Antibody substitutions against a polymerase nucleotidyl transferase domain-containing protein

A tryptophan set among arginines and glutamates marks this site on the target, a polymerase nucleotidyl transferase domain-containing protein. The binder is an antibody Fv. Every structure here is predicted, and every effect on binding is computed from those models rather than measured.

Target sequence: MAAPVKNLTKDALSKVVTKIVEHFQPEKIILFGSHAWGEPTTYSDVDILVVMDVEGSLIRKEAEISRIARPKLVPMDIIVRTPEQIHYRLKIGDPFIQRIIREGEVLYERRVKEWVAKAEGDY

Starting Fv: VH: EVQLLESGGGLVQPGGSLRLSCAASGFTFSSGTMSWVRQAPGKGLEWVSSIIPAIDFTYYADSVKGRFTISRDNSKNTLYLQMNSLRAEDTAVYYCARKVRDPSQGGMKTIVWGQGTTVTVSS VL: QAVLTQPASLSASPGASASLTCTLRSGIRVEYYDIYWYQQKPGSPPQYLLRYFSDSLKQQGSGVPSRFSGSKDASANAGILLISGLQSEDEADYYCMILQVPEYVFGGGTKLTVL

A model of the two together, with the target as the first chain:
Amino acid sequence: MAAPVKNLTKDALSKVVTKIVEHFQPEKIILFGSHAWGEPTTYSDVDILVVMDVEGSLIRKEAEISRIARPKLVPMDIIVRTPEQIHYRLKIGDPFIQRIIREGEVLYERRVKEWVAKAEGDY
Amino acid sequence: EVQLLESGGGLVQPGGSLRLSCAASGFTFSSGTMSWVRQAPGKGLEWVSSIIPAIDFTYYADSVKGRFTISRDNSKNTLYLQMNSLRAEDTAVYYCARKVRDPSQGGMKTIVWGQGTTVTVSS
Amino acid sequence: QAVLTQPASLSASPGASASLTCTLRSGIRVEYYDIYWYQQKPGSPPQYLLRYFSDSLKQQGSGVPSRFSGSKDASANAGILLISGLQSEDEADYYCMILQVPEYVFGGGTKLTVL
């Protein structure tokens, strides 16, 4: 029997990020938990925060993203928050969100530059 | 404590090539964005290129895309910038920068900068 | 339009306070970004001063005096570096920056003169 896949490979995480960006165009993707700030074990979940606008249910969006992007052999938790929810939670001092923002590893962030370059091209 | 040391700058003719190195001292590379930033004489700071270690994605400013290549060697704890087809406009002090955890600030990530290495492209 | 706009120069007297602004372009909101501040003196690399997201999530650079502080003015869409009790050694260029991973987005810098 093959040994369990080690918690996270660079290739698996890069594929997750690519799929999420291509299908959902999020504002930000942040790796958190033991894989970002701890000592992950073979069985540690990979924890991903996706920051994006959501019209409707966050739970349904999380399930949709997990179906499309989660690798089958890597235990992964994907949570979704809107930018407004992140701001509110930071404002009230939510320790969970504060730690993610303070100690997490940002894997993707939408570029303002693409918007600026298009506007300047109208000159 | 992390220190970054750039090297490989010098005088080169237009169209020439240089390879910059950024060696970390004091400990092994941690996760977090690794970057090159430059400052032309009498000008402000300009982002050049970055690599995200967790997913090994590379990014470039439009002004250098296709001419510069960012890379790293984890075994040597070193970040590189290969600069080809150099132009007079590439004359600048080049700094490497990376996000590291700062234990004196409660583990909050900060950005450490090197002292810089000077590249002069003279016609 | 520049992503971050800083005034090119600012003058203030010793002992007074200086308020340096860093205005984000419309379409991005200052509330959602850490605002990083750097001091640069001639011939030297930039030195990290502080990072401000909110009063509960901020960081002072190592060795940076408490007379340097950060804040935000959301109605102006701006980050603010306040330097109180100005000393002659505070005369320098000051840069703001936001991190839009993987890009470092810098303002044009403000030259502070202490007269």
């Amino acid at each position: 029997m093959a040994a369990p896949v080690k918690n996270l490979t660079k290739d698996a995480l890069s594929k997750v990020v690519t799929k999420i960006v291509e299908h959902f165009q999020p504002e930000k993707i942040i790796l958190f938990g033991s894989h970002a700030w701890g000592e992950p074990t073979t069985y540690s979940d990979v924890d991903i925060l996706v920051v994006m606008d959501v019209e409707g249910s966050l739970i349904r969006k999380e399930a949709e993203i997990s179906r499309i992007a989660r690798p089958k052999l890597v235990p992964m938790d994907i949570i979704v928050r809107t930018p407004e929810q992140i701001h509110y939670r930071l404002k009230i001092g939510d320790p969970f969100i504060q730690r993610i923002i303070r100690e997490g590893e940002v894997l993707y962030e939408r570029r303002v530059k693409e918007w600026v370059a298009k506007a300047e091209g109208d000159y | 404590e992390v220190q970054l040391l750039e090297s490989g700058g010098g005088l080169v003719q237009p169209g020439g090539s240089l390879r910059l190195s950024c060696a970390a001292s004091g400990f092994t590379f941690s996760s977090g964005t690794m970057s090159w930033v430059r400052q032309a004489p009498g000008k402000g700071l300009e982002w050049v290129s970055s690599i995200i270690p967790a997913i090994d994605f590379t990014y470039y400013a439009d002004s250098v895309k296709g001419r510069f290549t960012i890379s790293r060697d984890n075994s040597k704890n070193t970040l590189y910038l290969q600069m080809n087809s150099l132009r007079a406009e590439d004359t600048a002090v080049y700094y490497c920068a990376r996000k590291v955890r700062d234990p004196s600030q409660g583990g909050m990530k900060t950005i450490v900068w090197g002292q810089g290495t000077t590249v002069t492209v003279s016609s | 339009q520049a992503v971050l706009t800083q005034p090119a120069s600012l003058s203030a007297s010793p002992g007074a306070s200086a308020s340096l602004t860093c205005t984000l372009r419309s379409g991005i909101r200052v509330e959602y970004y850490d605002i990083y501040w750097y001091q640069q003196k001639p011939g030297s690399p930039p030195q990290y001063l502080l990072r401000y997201f909110s009063d509960s999530l901020k960081q002072q650079g190592s060795g940076v005096p408490s007379r340097f502080s950060g804040s935000k003015d959301a109605s102006a869409n701006a980050g603010i570096l306040l330097i109180s009790g100005l000393q002659s050694e505070d005369e320098a260029d000051y840069y703001c920056m936001i991190l839009q991973v993987p890009e470092y987005v810098f303002g044009g810098g403000t030259k502070l003169t202490v007269l």

Numbering runs sequentially along each chain, with no antibody scheme applied. Each round modifies the incumbent, the best design so far.

Round 1 pairs heavy-chain A54S and M108F. Ala54 grazes target Lys10, Leu13 and Leu107, while Met108 rests against target Arg102. The variant underperforms badly in silico. It has no reliable pose, so neither the added hydroxyl nor the rigid ring can be singled out.

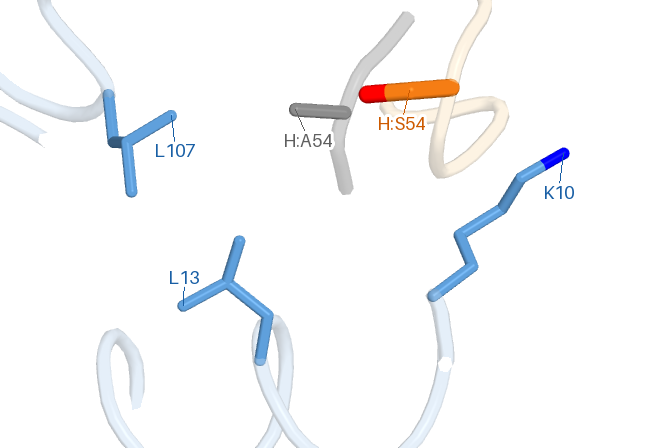
Heavy-chain A54S laid onto the earlier pose, with the old side chain gray, the new one orange, and target Lys10, Leu13 and Leu107 blue. Each close-up shows one of several predicted models, with close polar atoms joined by dashes; the text goes by what most predictions agree on, which may be fewer bonds.

Round 2 tries heavy-chain A54V and G106W. Ala54 has the same faint contacts, and Gly106 just reaches target Arg102 and Glu103. In silico, this pair also underperforms by a wide margin. The complex cannot be placed with confidence. Both substitutions add bulk near the target, so crowding is plausible at either position.

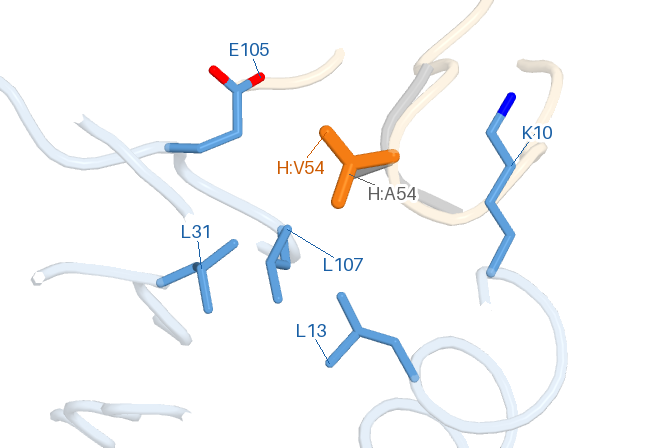
Heavy-chain A54V beside target Lys10, Leu13, Leu31, Glu105 and Leu107.

Round 3 makes heavy-chain M108D alone, replacing the methionine that lies against target Arg102. It underperforms in silico, and the starting design remains the incumbent. No dependable pose emerges. An acid might seem a natural partner for arginine, but this position probably suits nonpolar contact with the arginine's long side chain.

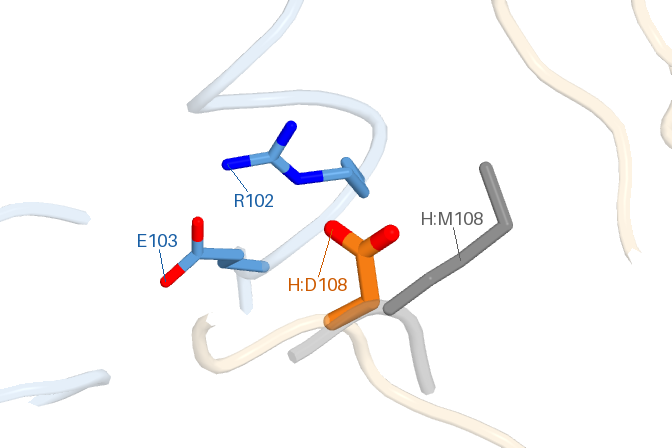
Heavy-chain M108D laid onto the earlier pose, near target Arg102 and Glu103.

Round 4 introduces heavy-chain F57R in CDR-H2, where the phenylalanine leans on target Ser14. The variant outperforms the incumbent by a wide margin in silico and replaces it.

Heavy-chain Arg57 keeps that packing and hydrogen-bonds to the backbone and side chain of target Ser14, and to Thr18. These hydroxyls sit a helical turn apart, and a long donor likely suits them better than a phenyl ring. Elsewhere, heavy-chain Thr33 gains a hydrogen bond to target Glu105, and light-chain Glu103 a salt bridge to target Arg111, while some packing on target Lys10 and Val112 is lost.

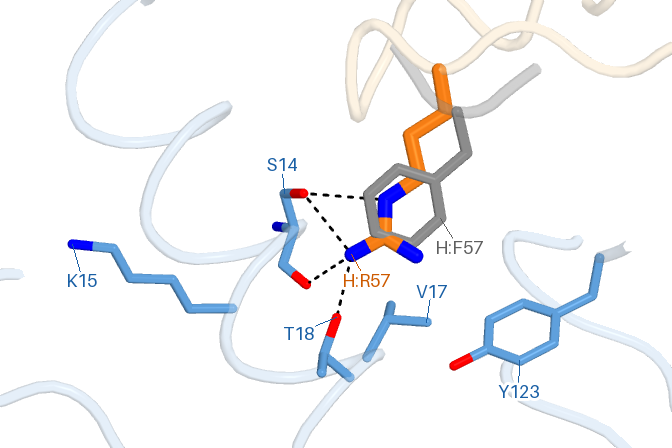
Heavy-chain F57R beside target Ser14, Lys15, Val17 and Thr18.

Round 5 combines heavy-chain R57G and Y59R. Arg57 bonds to target Ser14 and Thr18, and Tyr59 brushes target Leu107. The result heavily underperforms in silico, with no trustworthy pose. Glycine cannot supply the arginine's side-chain bonds, a likely cost, although Y59R may contribute too.

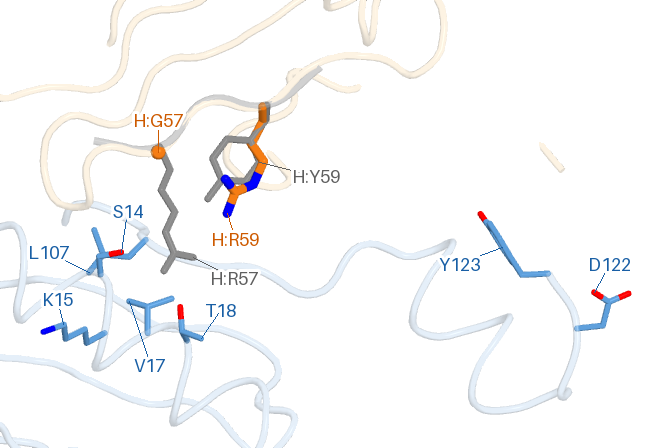
Heavy-chain R57G and Y59R with target Ser14, Thr18 and Leu107.

Round 6 brings heavy-chain K109R and light-chain S54I. The lysine lies against target Glu103 and forms a salt bridge with target Glu105, while the serine has no lasting contact. Together they outperform the incumbent in silico, and both are carried forward.

Heavy-chain Arg109 trades the salt bridge for hydrogen bonds to the backbone of target Ala36, Glu103 and Gly104. It also packs along target Glu103 to Glu105 and pairs backbone to backbone with target Arg102. Light-chain Ile54 meets target Leu90. A guanidinium group can reach several carbonyls at once, and isoleucine offers nonpolar surface, so either substitution could explain the gain.

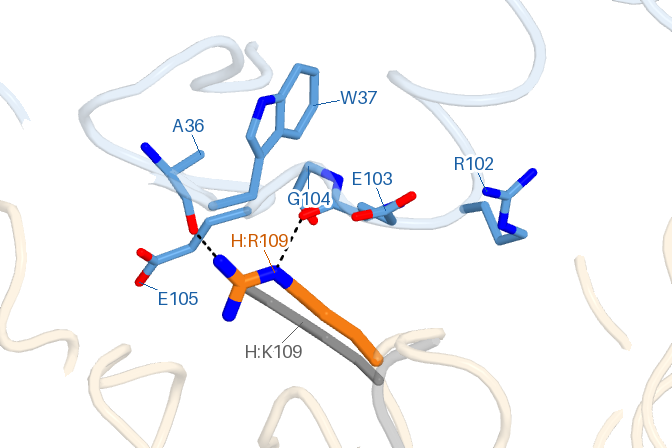
Heavy-chain K109R among target Ala36, Trp37 and Arg102 through Glu105.

Round 7 tests heavy-chain A54Y. The alanine sits in light contact with target Lys10, Leu13, Leu31, Glu105 and Leu107. In silico, tyrosine underperforms it. The ring packs against target Leu13, Leu31, Glu105 and Leu107 and the residue hydrogen-bonds to the target His35 backbone, but heavy-chain Ile52 loses its hold on Leu107. That loss may matter, though the contacts alone do not explain the result.

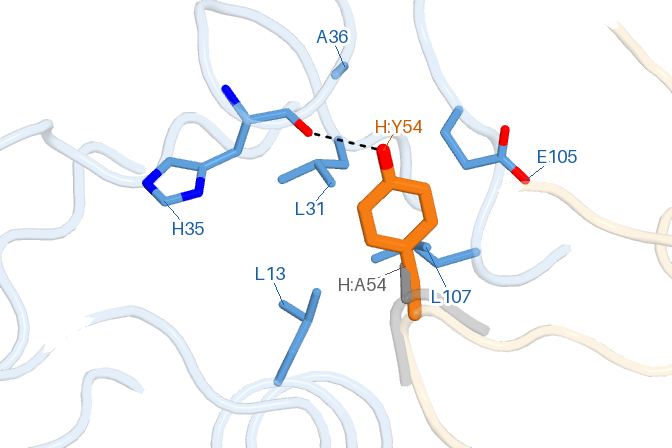
Heavy-chain A54Y with target Leu13, Leu31, His35, Glu105 and Leu107.

Round 8 makes heavy-chain K99Y in CDR-H3, where the lysine only skims target Val106. This substitution outperforms in silico, giving a new incumbent.

The tyrosine has no steady contact with the target, so the benefit is probably indirect, perhaps through loop shape or the removal of a charge. Heavy-chain Asp56 regains target Lys10, and light-chain Asp34 forms a salt bridge with target Arg102, which also comes near the like-charged light-chain Arg51. Heavy-chain Arg109 loses its bond to target Ala36, and light-chain Ile54 leaves target Leu90.

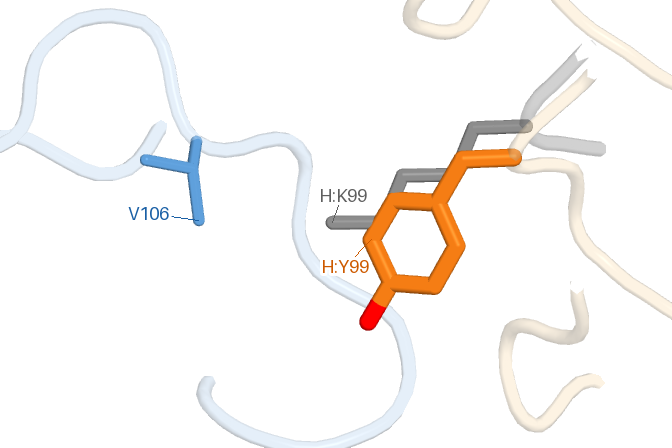
Heavy-chain K99Y near target Val106.

Round 9 pairs heavy-chain I52L and R57N. Ile52 sits against target Leu107, and Arg57 bonds to target Ser14 and Thr18. The pair underperforms severely in silico. In a shifted pose, Leu52 has no stable partner, Asn57 only grazes target Lys10, and heavy-chain Ile55 loses target Leu13 and Leu107. Asparagine's shorter reach, leucine's different branching, or both may unseat CDR-H2.

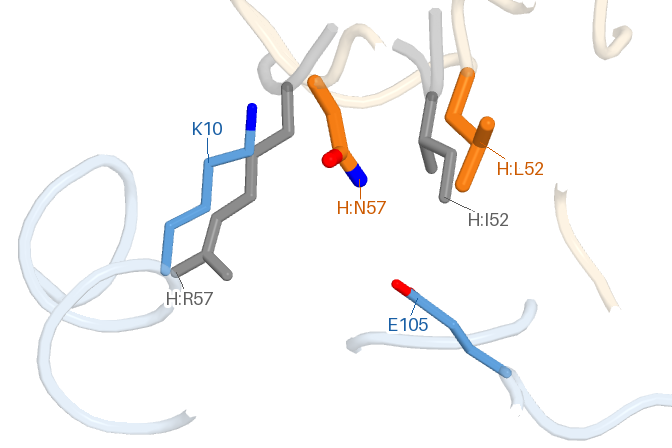
Heavy-chain R57N and I52L, with the old binder laid onto the new pose, near target Lys10 and Glu105.

Round 10 combines heavy-chain R57E with light-chain L57R. The original arginine engages target Ser14 and Thr18, and the leucine touches target Leu90, Gln98 and Arg102. Here too the variant greatly underperforms in silico, and its placement is uncertain. Glutamate cannot donate arginine's hydrogen bonds, and a new positive charge near target Arg102 may be repelled, but the effects cannot be separated.

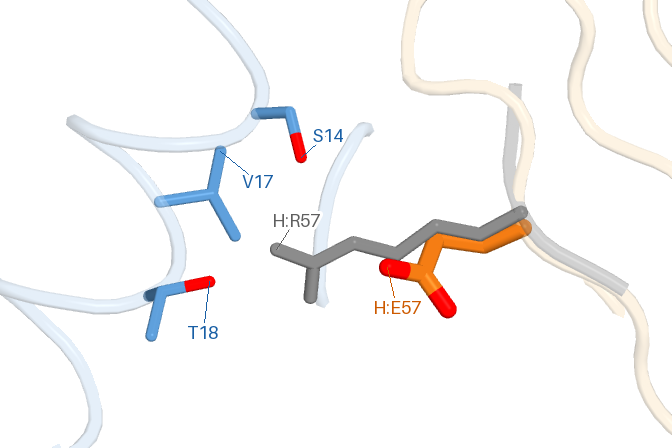
Heavy-chain R57E beside target Ser14, Val17 and Thr18.

Round 11 tries light-chain F53L in CDR-L2, where the ring rests on target Leu90. It runs about level with the incumbent in silico and is not kept. Leucine only brushes target Leu90 and Ile101, but neighboring light-chain Ile54 resumes packing on Leu90, which may compensate.

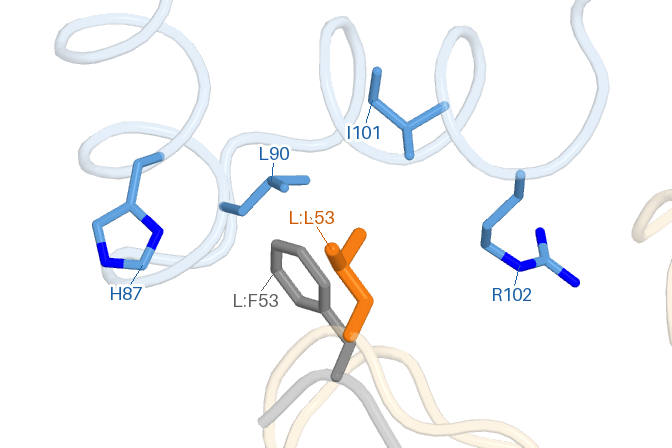
Light-chain F53L with target His87, Leu90, Ile101 and Arg102.

Round 12 makes heavy-chain M108V and light-chain S26R. The methionine contacts target Arg102, and the serine has no consistent partner. Performance in silico is essentially unchanged, so the incumbent stays. Valine still packs against Arg102, and the new arginine finds no steady contact. Set beside M108D, this suggests that nonpolar character matters more than length at heavy-chain 108.

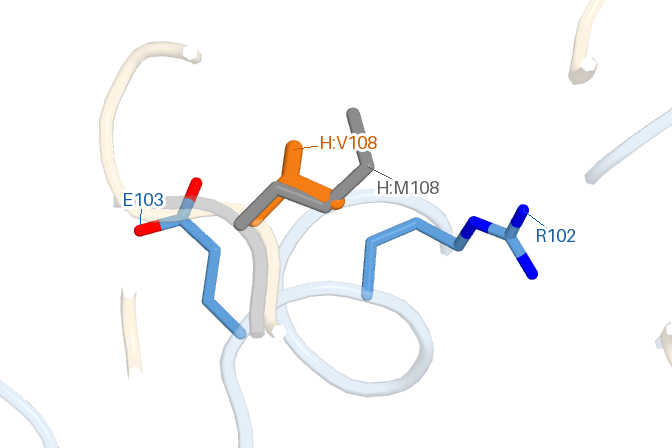
Heavy-chain M108V beside target Arg102 and Glu103.

Round 13 pairs light-chain Y32W and V101T. Tyr32 lies on target Pro83 and His87, while Val101 touches target Val106 and hydrogen-bonds through its backbone to target Glu109. The variant roughly ties in silico, and neither substitution is retained. Tryptophan adds contact with target Glu84, and threonine reproduces valine's contacts. Keeping an aromatic face and a branched shape probably preserves what these positions contribute.

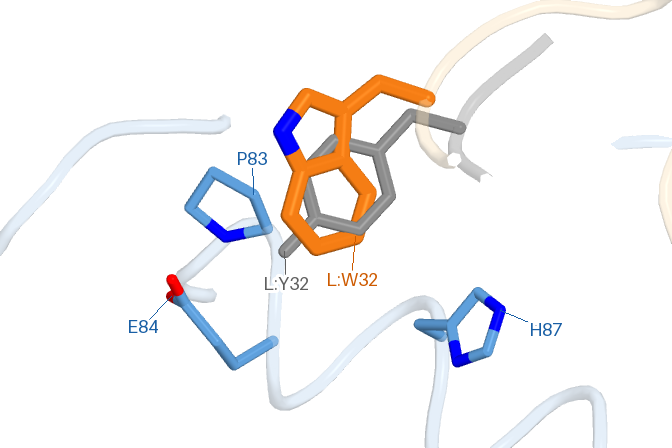
Light-chain Y32W with target Pro83, Glu84 and His87.

Round 14 tests heavy-chain T33A in CDR-H1, where the threonine now only just reaches target Glu105. Alanine about matches the incumbent in silico without displacing it. It makes no stable contact, and since the threonine's hydrogen bond disappears back in round 6, there is probably little to lose.

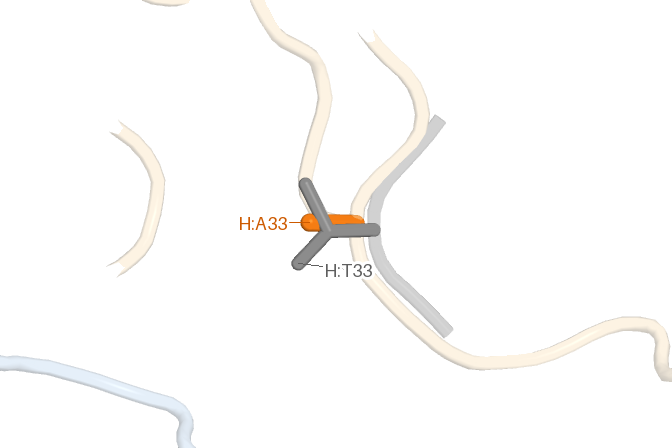
Heavy-chain T33A, with no target residue close enough to draw.

Round 15 makes heavy-chain R101I. The arginine lies against target Trp37 and forms a salt bridge with target Glu103, although it is also near the positive target Arg99. The substitution underperforms in silico. Isoleucine merely packs on Glu103, and heavy-chain Arg109 loses its bonds to the backbone of target Arg102 and Glu103. The salt bridge, tryptophan contact and support for the loop apparently outweigh any relief from repulsion.

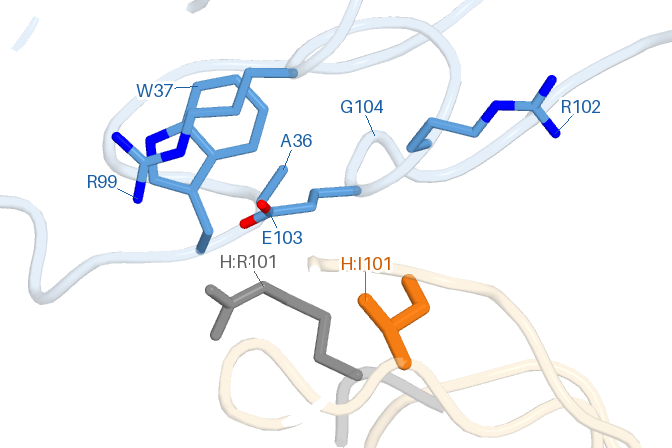
Heavy-chain R101I among target Trp37, Arg99, Arg102 and Glu103.

The best design overall is the round 8 incumbent, which carries heavy-chain F57R, K99Y and K109R plus light-chain S54I. It far outperforms the start in silico, and its interface is predicted with confidence.

Final Fv: VH: EVQLLESGGGLVQPGGSLRLSCAASGFTFSSGTMSWVRQAPGKGLEWVSSIIPAIDRTYYADSVKGRFTISRDNSKNTLYLQMNSLRAEDTAVYYCARYVRDPSQGGMRTIVWGQGTTVTVSS VL: QAVLTQPASLSASPGASASLTCTLRSGIRVEYYDIYWYQQKPGSPPQYLLRYFIDSLKQQGSGVPSRFSGSKDASANAGILLISGLQSEDEADYYCMILQVPEYVFGGGTKLTVL

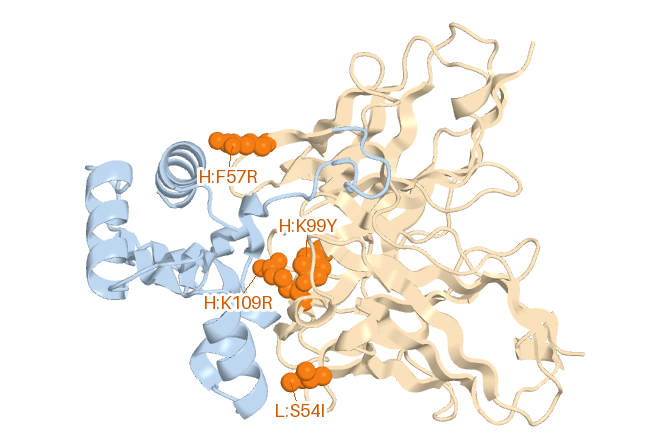
The whole final complex, with the target pale blue, the binder pale orange, and side chains that differ from the start as orange spheres.

Against this target, the predictions favor long hydrogen-bond donors on the heavy chain. The clearest case is Arg57, facing target Ser14 and Thr18. Heavy-chain Arg101 suits target Trp37 and Glu103, and heavy-chain Arg109 follows the target backbone from Arg102 to Gly104, though its benefit cannot be separated from that of light-chain Ile54. Tyrosine is preferred to lysine at heavy-chain 99, despite making no steady contact.

Around those positions, the models favor nonpolar packing: heavy-chain Ile52 and Ile55 on target Leu107, and methionine or valine at heavy-chain 108 against target Arg102. The light chain tolerates conservative substitutions, with an aromatic at 32 for target Pro83 and His87, a hydrophobic residue at 53 near target Leu90, and valine or threonine at 101 for target Val106 and Glu109.

The predictions argue against aspartate at heavy-chain 108, tyrosine at heavy-chain 54 and isoleucine at heavy-chain 101. They also favor leaving heavy-chain Arg57 in place, since every variant that replaces it, always alongside another substitution, underperforms by a wide margin in silico.